Antibody Fv variants against a DUF6471 domain-containing protein

The target was a DUF6471 domain-containing protein from Pseudomonadota.

Target sequence: MRNNANFISNLATHVYSDDWSEKAANKLKAELRLSGVGYGELVTRLAQIGVEDTYKGVATKITRGRFTFAFFMQCMKALGKNEVRLD

Starting Fv, numbered sequentially along each chain: VH: QVQLQQSGPRLVRPSQTLSLTCAISGDSISKSFADYSWIRQSPSRGLEWLGRTFYYNRWINDYAVSVKSRITVNPDTSRNQFTLQLNSVTPEDTALYYCAREASIEDSGAGWHFLYWGQGTLVTVSS VL: QSALTQPASVSGSPGQSITISCTGTSSEVEDHFLVNWYQQHPDKAPKVLLYEDSRRPSGVSSRFSGSKSGNTASLTISGLQAEDQADYHCSSEGRKFQWVFGGGTKLTVL

The predicted pose of the binder on its target:
Amino acid sequence: MRNNANFISNLATHVYSDDWSEKAANKLKAELRLSGVGYGELVTRLAQIGVEDTYKGVATKITRGRFTFAFFMQCMKALGKNEVRLD
Amino acid sequence: QVQLQQSGPRLVRPSQTLSLTCAISGDSISKSFADYSWIRQSPSRGLEWLGRTFYYNRWINDYAVSVKSRITVNPDTSRNQFTLQLNSVTPEDTALYYCAREASIEDSGAGWHFLYWGQGTLVTVSS
Amino acid sequence: QSALTQPASVSGSPGQSITISCTGTSSEVEDHFLVNWYQQHPDKAPKVLLYEDSRRPSGVSSRFSGSKSGNTASLTISGLQAEDQADYHCSSEGRKFQWVFGGGTKLTVL
């Protein structure tokens, strides 16, 4: 018997992960590109402010767009940025 | 179901401008949050990324150092396409040119890789 | 010349496993870089096989697997088939997010 679980799962996946995760991923990657800071340099700068991570760790988080807001703030501090546009 | 269709001349004389167009179907260039790139291939150089355009608050371009003085990549949102212009070509610019688009999270779950490629255009630069 | 070094050619017999290496340098790519793999048959555009070192897009056979140790990524093709005869390219984003490709590896299935 088909059930509501498959419908709800498909709807939730479509609404949540595709739109907002992709927006977040693209936002943070673009900020790094504009600052000329690659993932390795980002790891170095994060370490300088007491945030331990790895190249694969930051690259994966940024690619997936599911990083915490705290991680985003740490990256902005590492880039020396005080504001970002959300549009 | 994203598809990339290339068009443009296949023969260009030295010192002229190479111009190619890549039309996108199944996706919107202005809403995809993807990078749109040109890549070329020759026997002597293999695959060589030339540059990209992407939207972040405005259209931004990144170009490979080897060509950045001669290249322009332009989006055309009204036609849902993007173009390559490579100025002052020489026979060393003879190559098979591809347009390509990175995967979105929807397509592959994540990751920056070229999932979608145009069919390729062999451009010969000779007099 | 390429920041990613691949062997020019490899060969194997049907049913065997083969491995293609891709080695980066710290001067061209950052340490622990992520590698993508592309298969290219003659007169065709490249097709992605793996991304993020080892992840497979939907529709790519599980015979293709990837690993990485240090600055060397490896593509392994198990159960080698005649249609696997192709060129294989590794790629990564180098410094400042510019894409770099390896020189390519021609796989011959004997």
């Amino acid at each position: 018997m088909r059930n509501n679980a498959n419908f709800i799962s498909n709807l939730a996946t479509h609404v949540y992960s595709d739109d907002w995760s992709e927006k977040a991923a693209n936002k943070l990657k673009a900020e790094l590109r504009l600052s000329g800071v690659g993932y390795g340099e980002l790891v170095t700068r994060l370490a300088q402010i007491g945030v331990e991570d790895t190249y694969k760790g930051v690259a994966t988080k940024i690619t997936r767009g599911r990083f915490t807001f705290a991680f985003f703030m740490q990256c902005m501090k590492a880039l020396g940025k005080n504001e970002v546009r959300l549009d | 179901q994203v598809q990339l269709q290339q068009s443009g001349p296949r023969l260009v004389r030295p010192s002229q401008t190479l111009s190619l167009t890549c039309a996108i179907s199944g996706d919107s260039i202005s809403k995809s949050f993807a990078d749109y790139s040109w890549i070329r291939q020759s026997p002597s150089r293999g695959l060589e990324w030339l540059g990209r355009t992407f939207y972040y608050n405005r259209w931004i371009n990144d170009y490979a150092v080897s060509v950045k003085s001669r290249i322009t990549v332009n989006p055309d949102t009204s036609r849902n396409q993007f173009t390559l212009q490579l100025n002052s070509v020489t026979p060393e610019d003879t190559a098979l040119y591809y347009c390509a688009r990175e995967a979105s999270i929807e397509d592959s779950g994540a990751g920056w890789h070229f999932l979608y490629w145009g069919q390729g255009t062999l451009v010969t630069v000779s007099s | 010349q390429s920041a990613l070094t691949q062997p020019a050619s490899v060969s194997g017999s049907p049913g065997q496993s083969i491995t293609i290496s891709c080695t980066g340098t710290s001067s061209e790519v950052e340490d622990h870089f992520l590698v993508n793999w592309y298969q290219q048959h003659p007169d065709k555009a490249p097709k992605v096989l793996l991304y993020e070192d080892s992840r497979r897009p939907s529709g790519v056979s599980s015979r293709f697997s990837g690993s990485k140790s240090g600055n060397t990524a490896s593509l392994t093709i198990s159960g080698l088939q005649a249609e696997d005869q192709a060129d294989y390219h590794c790629s990564s984003e180098g410094r400042k997010f510019q894409w770099v490709f390896g020189g390519g590896t021609k796989l011959t299935v004997l």

Nothing was measured in the laboratory; all structures and effects on binding were a model's predictions.

Trial 1. Heavy-chain H113A removed a CDR-H3 histidine that had no steady contact with the target. The substitution was computed to be unfavorable, leaving the starting design as the incumbent. The variant could not be placed reliably on the target, so the contacts offered no explanation, though the histidine may have supported the loop's shape.

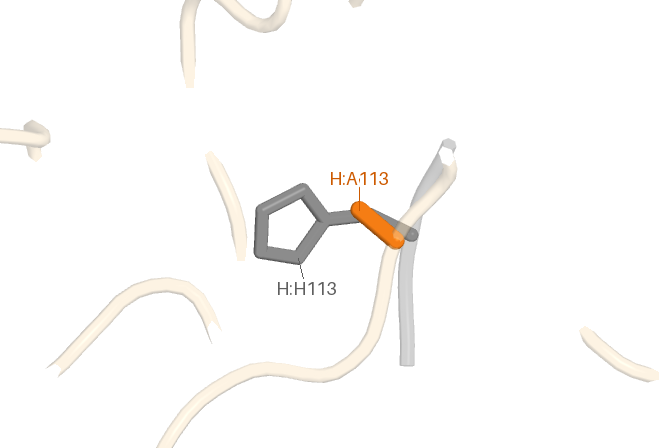
Heavy-chain H113A overlaid on the earlier pose, with the old side chain gray and the new one orange; target residues, blue in close-ups, lie too far away to appear. The close-ups each come from a single predicted structure, whose polar contacts are dashed; a bond that most other predictions lack is treated as absent in the text.

Trial 2. Light-chain H32D replaced a CDR-L1 histidine that rested against target Y55. This was computed to be favorable, and the variant became the incumbent. The aspartate kept that contact, reached target K56 and hydrogen-bonded to its backbone. A small, acidic hydrogen-bond acceptor probably suited this spot beside a lysine.

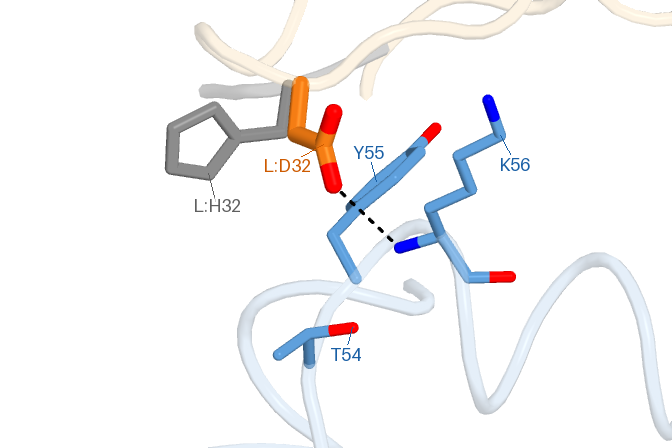
Light-chain H32D with target T54, Y55 and K56.

Trial 3. Heavy-chain Y56F took the hydroxyl from a CDR-H2 tyrosine that lay against target K27, A30, E31 and L34 and hydrogen-bonded to K27 and E31. The computed effect was unfavorable, and the tyrosine stayed. Phenylalanine preserved the packing but made neither hydrogen bond, which suggested that the hydroxyl mattered in addition to the ring.

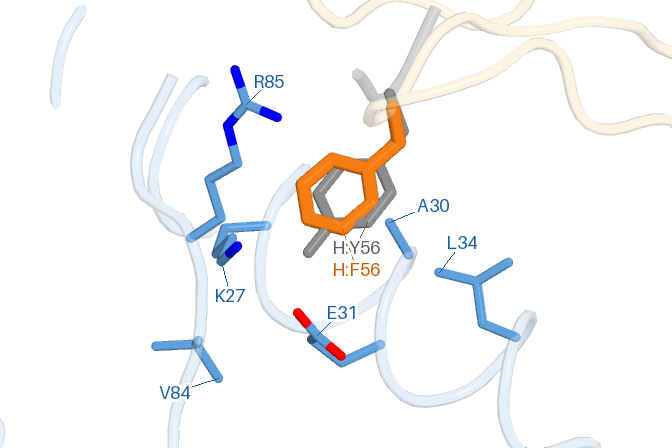
Heavy-chain Y56F with target K27, A30, E31 and L34.

Trial 4. Light-chain D32L exchanged the aspartate contacting target Y55 and K56 for leucine. It was computed to be strongly unfavorable and was dropped. No dependable binding pose emerged. With aspartate ahead of both histidine and the similarly shaped leucine, the position appeared to prefer a negative charge.

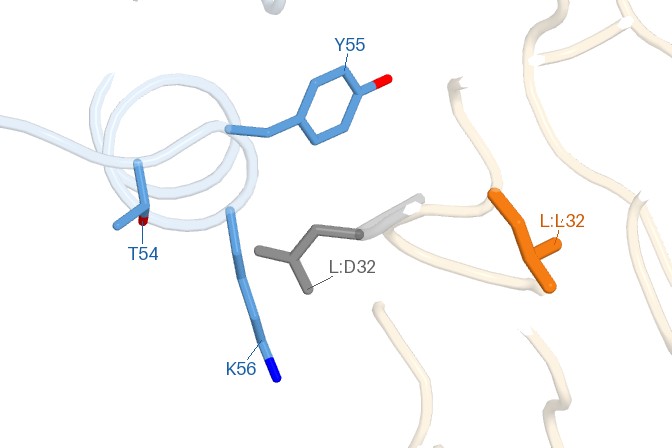
Light-chain D32L overlaid on the earlier pose, with target T54, Y55 and K56.

Trial 5. Light-chain D53L removed a CDR-L2 aspartate that formed a salt bridge with target K56. The prediction was strongly unfavorable, so the incumbent stood. The variant's position on the target was uncertain, but depriving the lysine of a charged partner was a plausible cause.

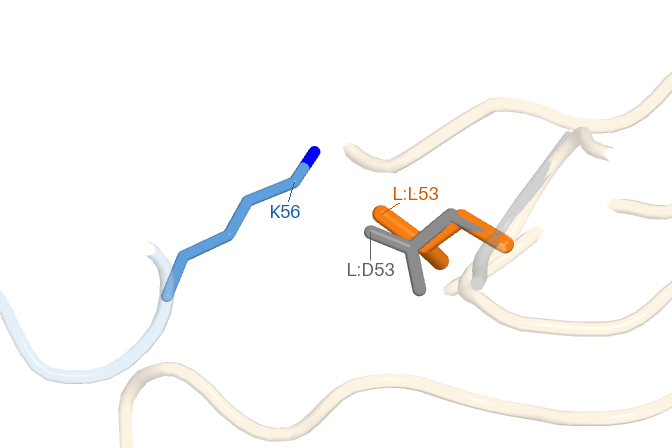
Light-chain D53L overlaid on the earlier pose, with target K56.

Trial 6. Heavy-chain N57R lengthened a CDR-H2 residue that only grazed target R85 and D87. Computed to be favorable, the substitution was carried forward. The arginine formed salt bridges with target E31 and D87 and lay against R85. Reaching those acids apparently outweighed the repulsion from that neighboring positive charge.

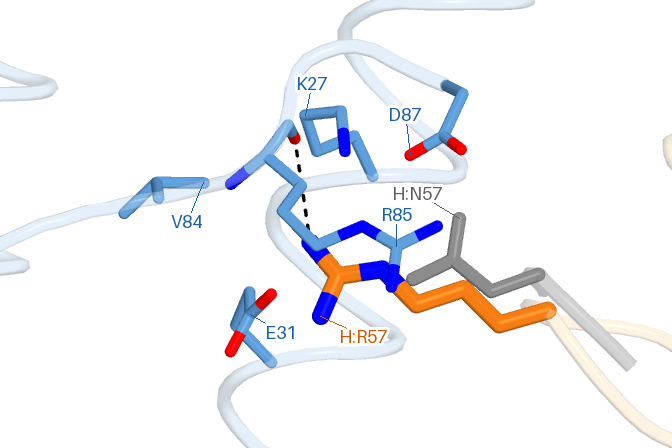
Heavy-chain N57R with target K27, E31, R85 and D87.

Trial 7. Heavy-chain D35L replaced the CDR-H1 aspartate that was salt-bridged to target R33. The change was computed to be strongly unfavorable, and the aspartate was retained. Leucine scarcely reached R33, and heavy-chain F54 lost its contact with that arginine too. Light-chain E93 picked up a salt bridge to R33, but this seemed a poor replacement for the original pairing.

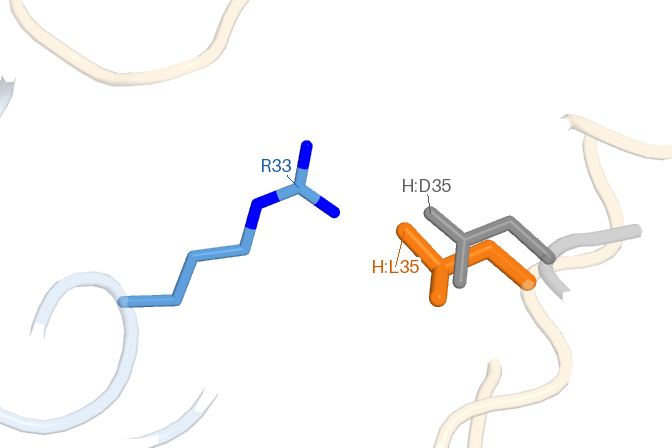
Heavy-chain D35L with target R33.

Trial 8. Heavy-chain S32N and light-chain E52G were made together. The CDR-H1 serine had no lasting target contact, while the CDR-L2 glutamate formed a salt bridge with target R64. The pair was computed to be unfavorable, and neither was kept. Neither new residue engaged the target, and heavy-chain F33 lost its packing against target E22 and K23. The missing salt bridge was a plausible cause, but the two substitutions were not tested separately.

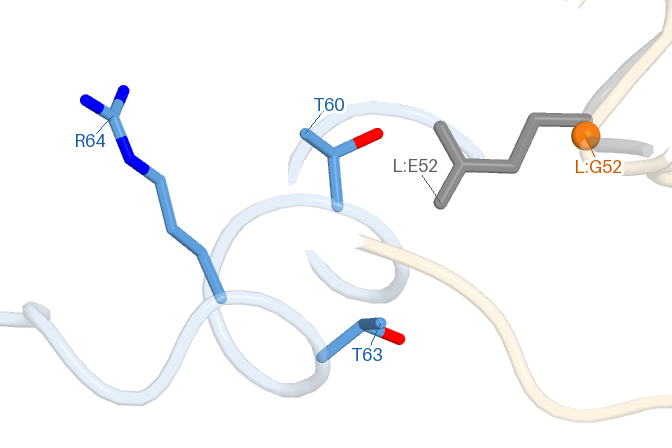
Light-chain E52G with target T60, T63 and R64.

Trial 9. Light-chain E93W put tryptophan in place of a CDR-L3 glutamate that formed a salt bridge with target K29. The computed result was strongly unfavorable, and the incumbent remained. No reliable complex was predicted. Lost charge pairing, the bulk of the indole ring or both could have been responsible.

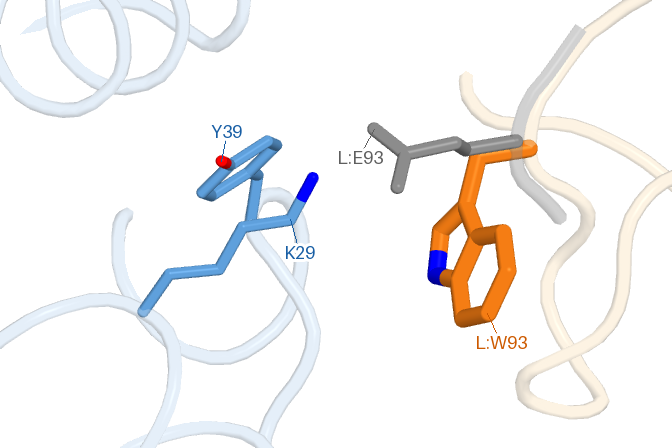
Light-chain E93W overlaid on the earlier pose, with target K29 and Y39.

Trial 10. Light-chain L34E changed a CDR-L1 leucine that leaned on target K56. It was computed to be strongly unfavorable and was discarded. The glutamate did form a salt bridge with K56, while light-chain E30 lost its packing against target G40. With light-chain D32 and D53 already near that lysine, another acid may have crowded negative charges together where nonpolar packing served better.

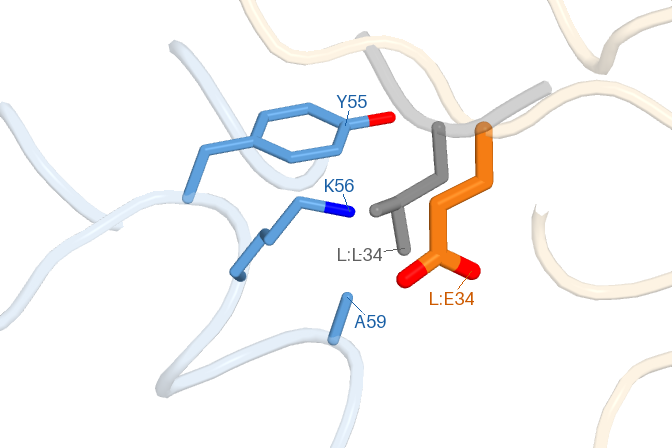
Light-chain L34E with target Y55, K56 and A59.

Trial 11. Light-chain R95S shortened a CDR-L3 arginine that just brushed target G38. The prediction was unfavorable, so the arginine stayed. Serine made only glancing contact with target G38, Y39 and Y55. Other contacts were gained and lost across the interface, without clearly explaining the result.

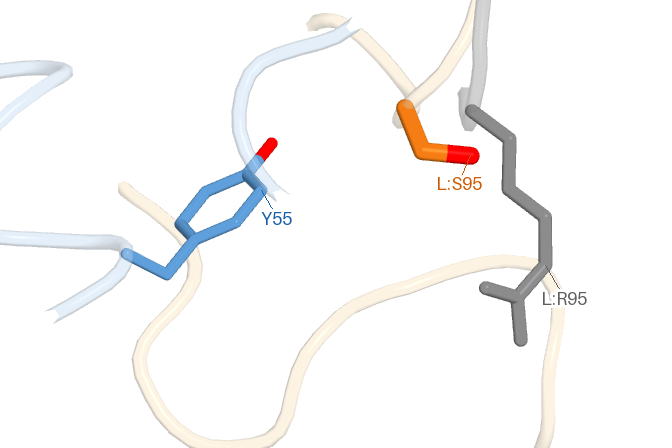
Light-chain R95S with target Y55.

Trial 12. Heavy-chain W112E replaced a CDR-H3 tryptophan that lay against target K29 and T63. This substitution was computed to be favorable and entered the incumbent. The glutamate kept the T63 contact, hydrogen-bonded to target Y39 and formed a salt bridge with K29, which light-chain E93 no longer bridged. A site lined by an amine and hydroxyl groups probably suited a carboxylate better than a large aromatic ring.

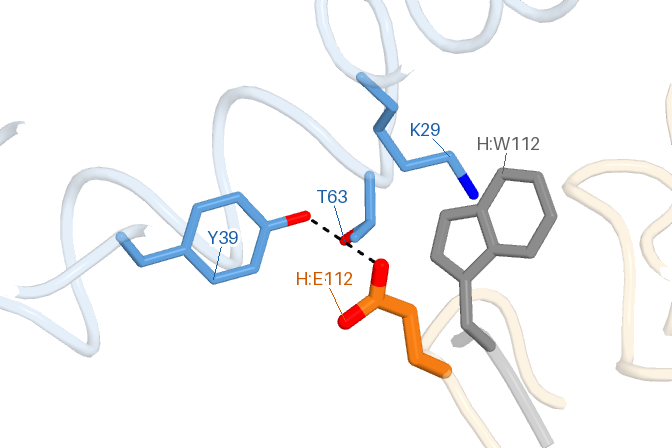
Heavy-chain W112E with target K29, Y39 and T63.

Trial 13. Heavy-chain S104T was combined with light-chain F33A. The CDR-H3 serine had only a faint contact with target E22, as did the CDR-L1 phenylalanine with target Y55. Together they were computed to be favorable, and both were carried forward. The threonine hydrogen-bonded to E22, and the alanine settled against Y55. Branching may have oriented the hydroxyl, and removing the ring may have allowed a closer fit, but neither substitution could be credited alone.

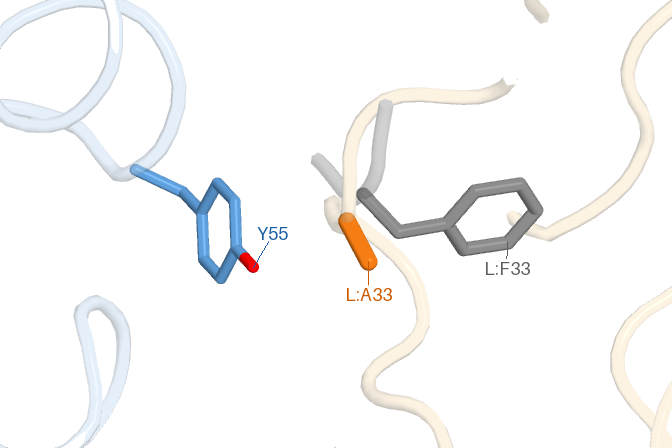
Light-chain F33A with target Y55.

Trial 14. Heavy-chain I105F enlarged a CDR-H3 residue that touched target S21, E22 and R64 and made a backbone hydrogen bond to E22. The computed effect was about neutral, and the incumbent kept its isoleucine. Phenylalanine preserved those contacts and added target A25, while heavy-chain E106 lost its backbone hydrogen bond to E22. The gain and loss may have offset each other.

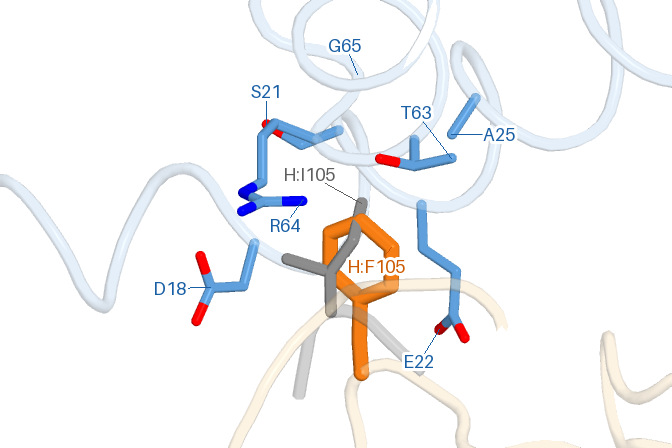
Heavy-chain I105F with target S21, E22, A25 and R64.

Trial 15. Light-chain F97Q replaced a CDR-L3 ring that spanned target L32, R33, V37, G38 and Y39. It was computed to make little difference, so phenylalanine remained. Glutamine lay against only R33 and G38 but hydrogen-bonded to the backbone of V37, which perhaps compensated for the reduced packing.

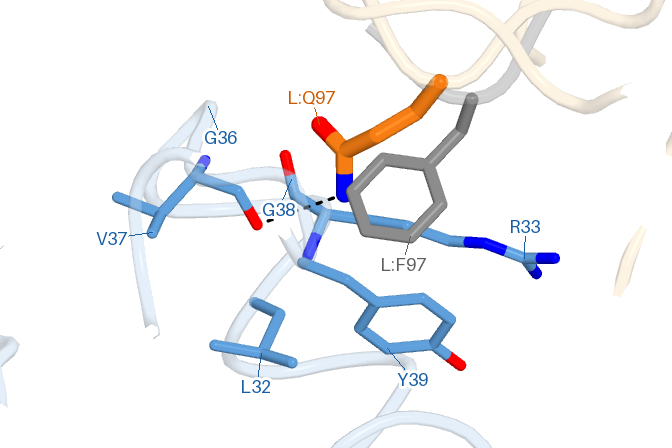
Light-chain F97Q with target L32, R33, V37, G38 and Y39.

Trial 16. Heavy-chain G109N added a side chain to a CDR-H3 position that hardly reached target R64. The prediction was essentially neutral, and the incumbent was unchanged. Asparagine merely skimmed target R64 and R66, suggesting that there was room for it but little to grip.

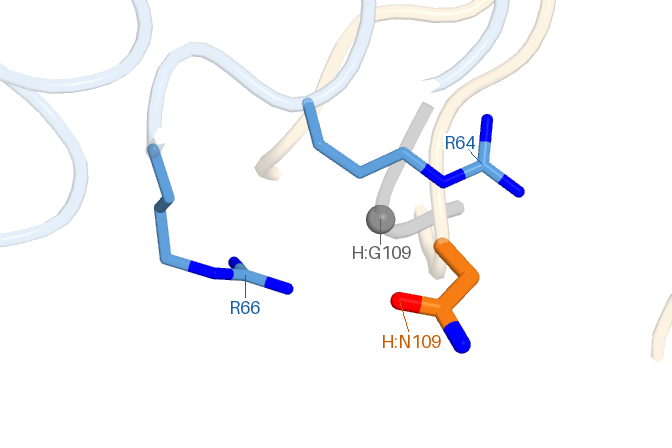
Heavy-chain G109N with target R64 and R66.

The best design overall carried heavy-chain N57R, S104T and W112E with light-chain H32D and F33A. It was computed to be far more favorable than the start, and its interface was predicted with confidence.

Final Fv: VH: QVQLQQSGPRLVRPSQTLSLTCAISGDSISKSFADYSWIRQSPSRGLEWLGRTFYYRRWINDYAVSVKSRITVNPDTSRNQFTLQLNSVTPEDTALYYCAREATIEDSGAGEHFLYWGQGTLVTVSS VL: QSALTQPASVSGSPGQSITISCTGTSSEVEDDALVNWYQQHPDKAPKVLLYEDSRRPSGVSSRFSGSKSGNTASLTISGLQAEDQADYHCSSEGRKFQWVFGGGTKLTVL

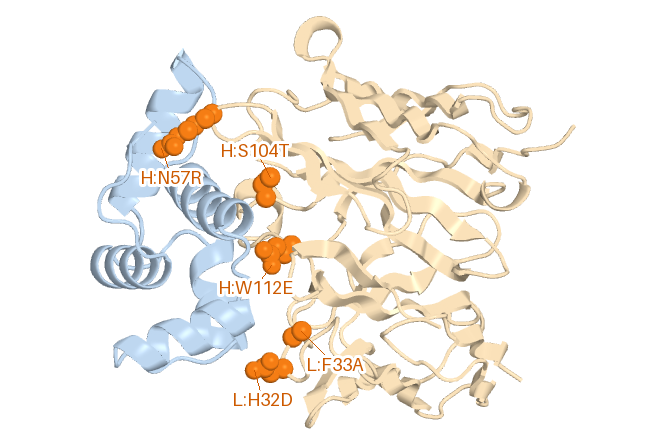
The final complex, with the target pale blue, the binder pale orange and the side chains that differ from the start as orange spheres.

Against this target, the predictions favored acidic side chains facing its lysines and arginines: heavy-chain D35 at target R33, heavy-chain E112 at target K29, light-chain D32 beside target Y55 and K56 and, less certainly, light-chain E52 at target R64. Light-chain D53 and E93 were also much preferred to hydrophobic replacements when tested, although their salt bridges were absent from the final complex.

Opposite the target's acids, the predictions favored hydrogen-bond donors and positive charge. Heavy-chain Y56 offered its hydroxyl to target E31, and heavy-chain R57 reached target D87, the salt bridge it retained in the final complex. Heavy-chain T104 at target E22 and a small light-chain A33 at target Y55 were supported only as a pair. There was more freedom at heavy-chain 105, which took isoleucine or phenylalanine, at heavy-chain 109, which took glycine or asparagine, and at light-chain 97, which took phenylalanine or glutamine.

The predictions argued against swapping interface acids for hydrophobic residues, and against trimming heavy-chain H113 or light-chain R95, despite their slight or absent target contact. Nor did every new salt bridge help: at light-chain 34, leucine resting against target K56 was strongly favored over a glutamate paired with it.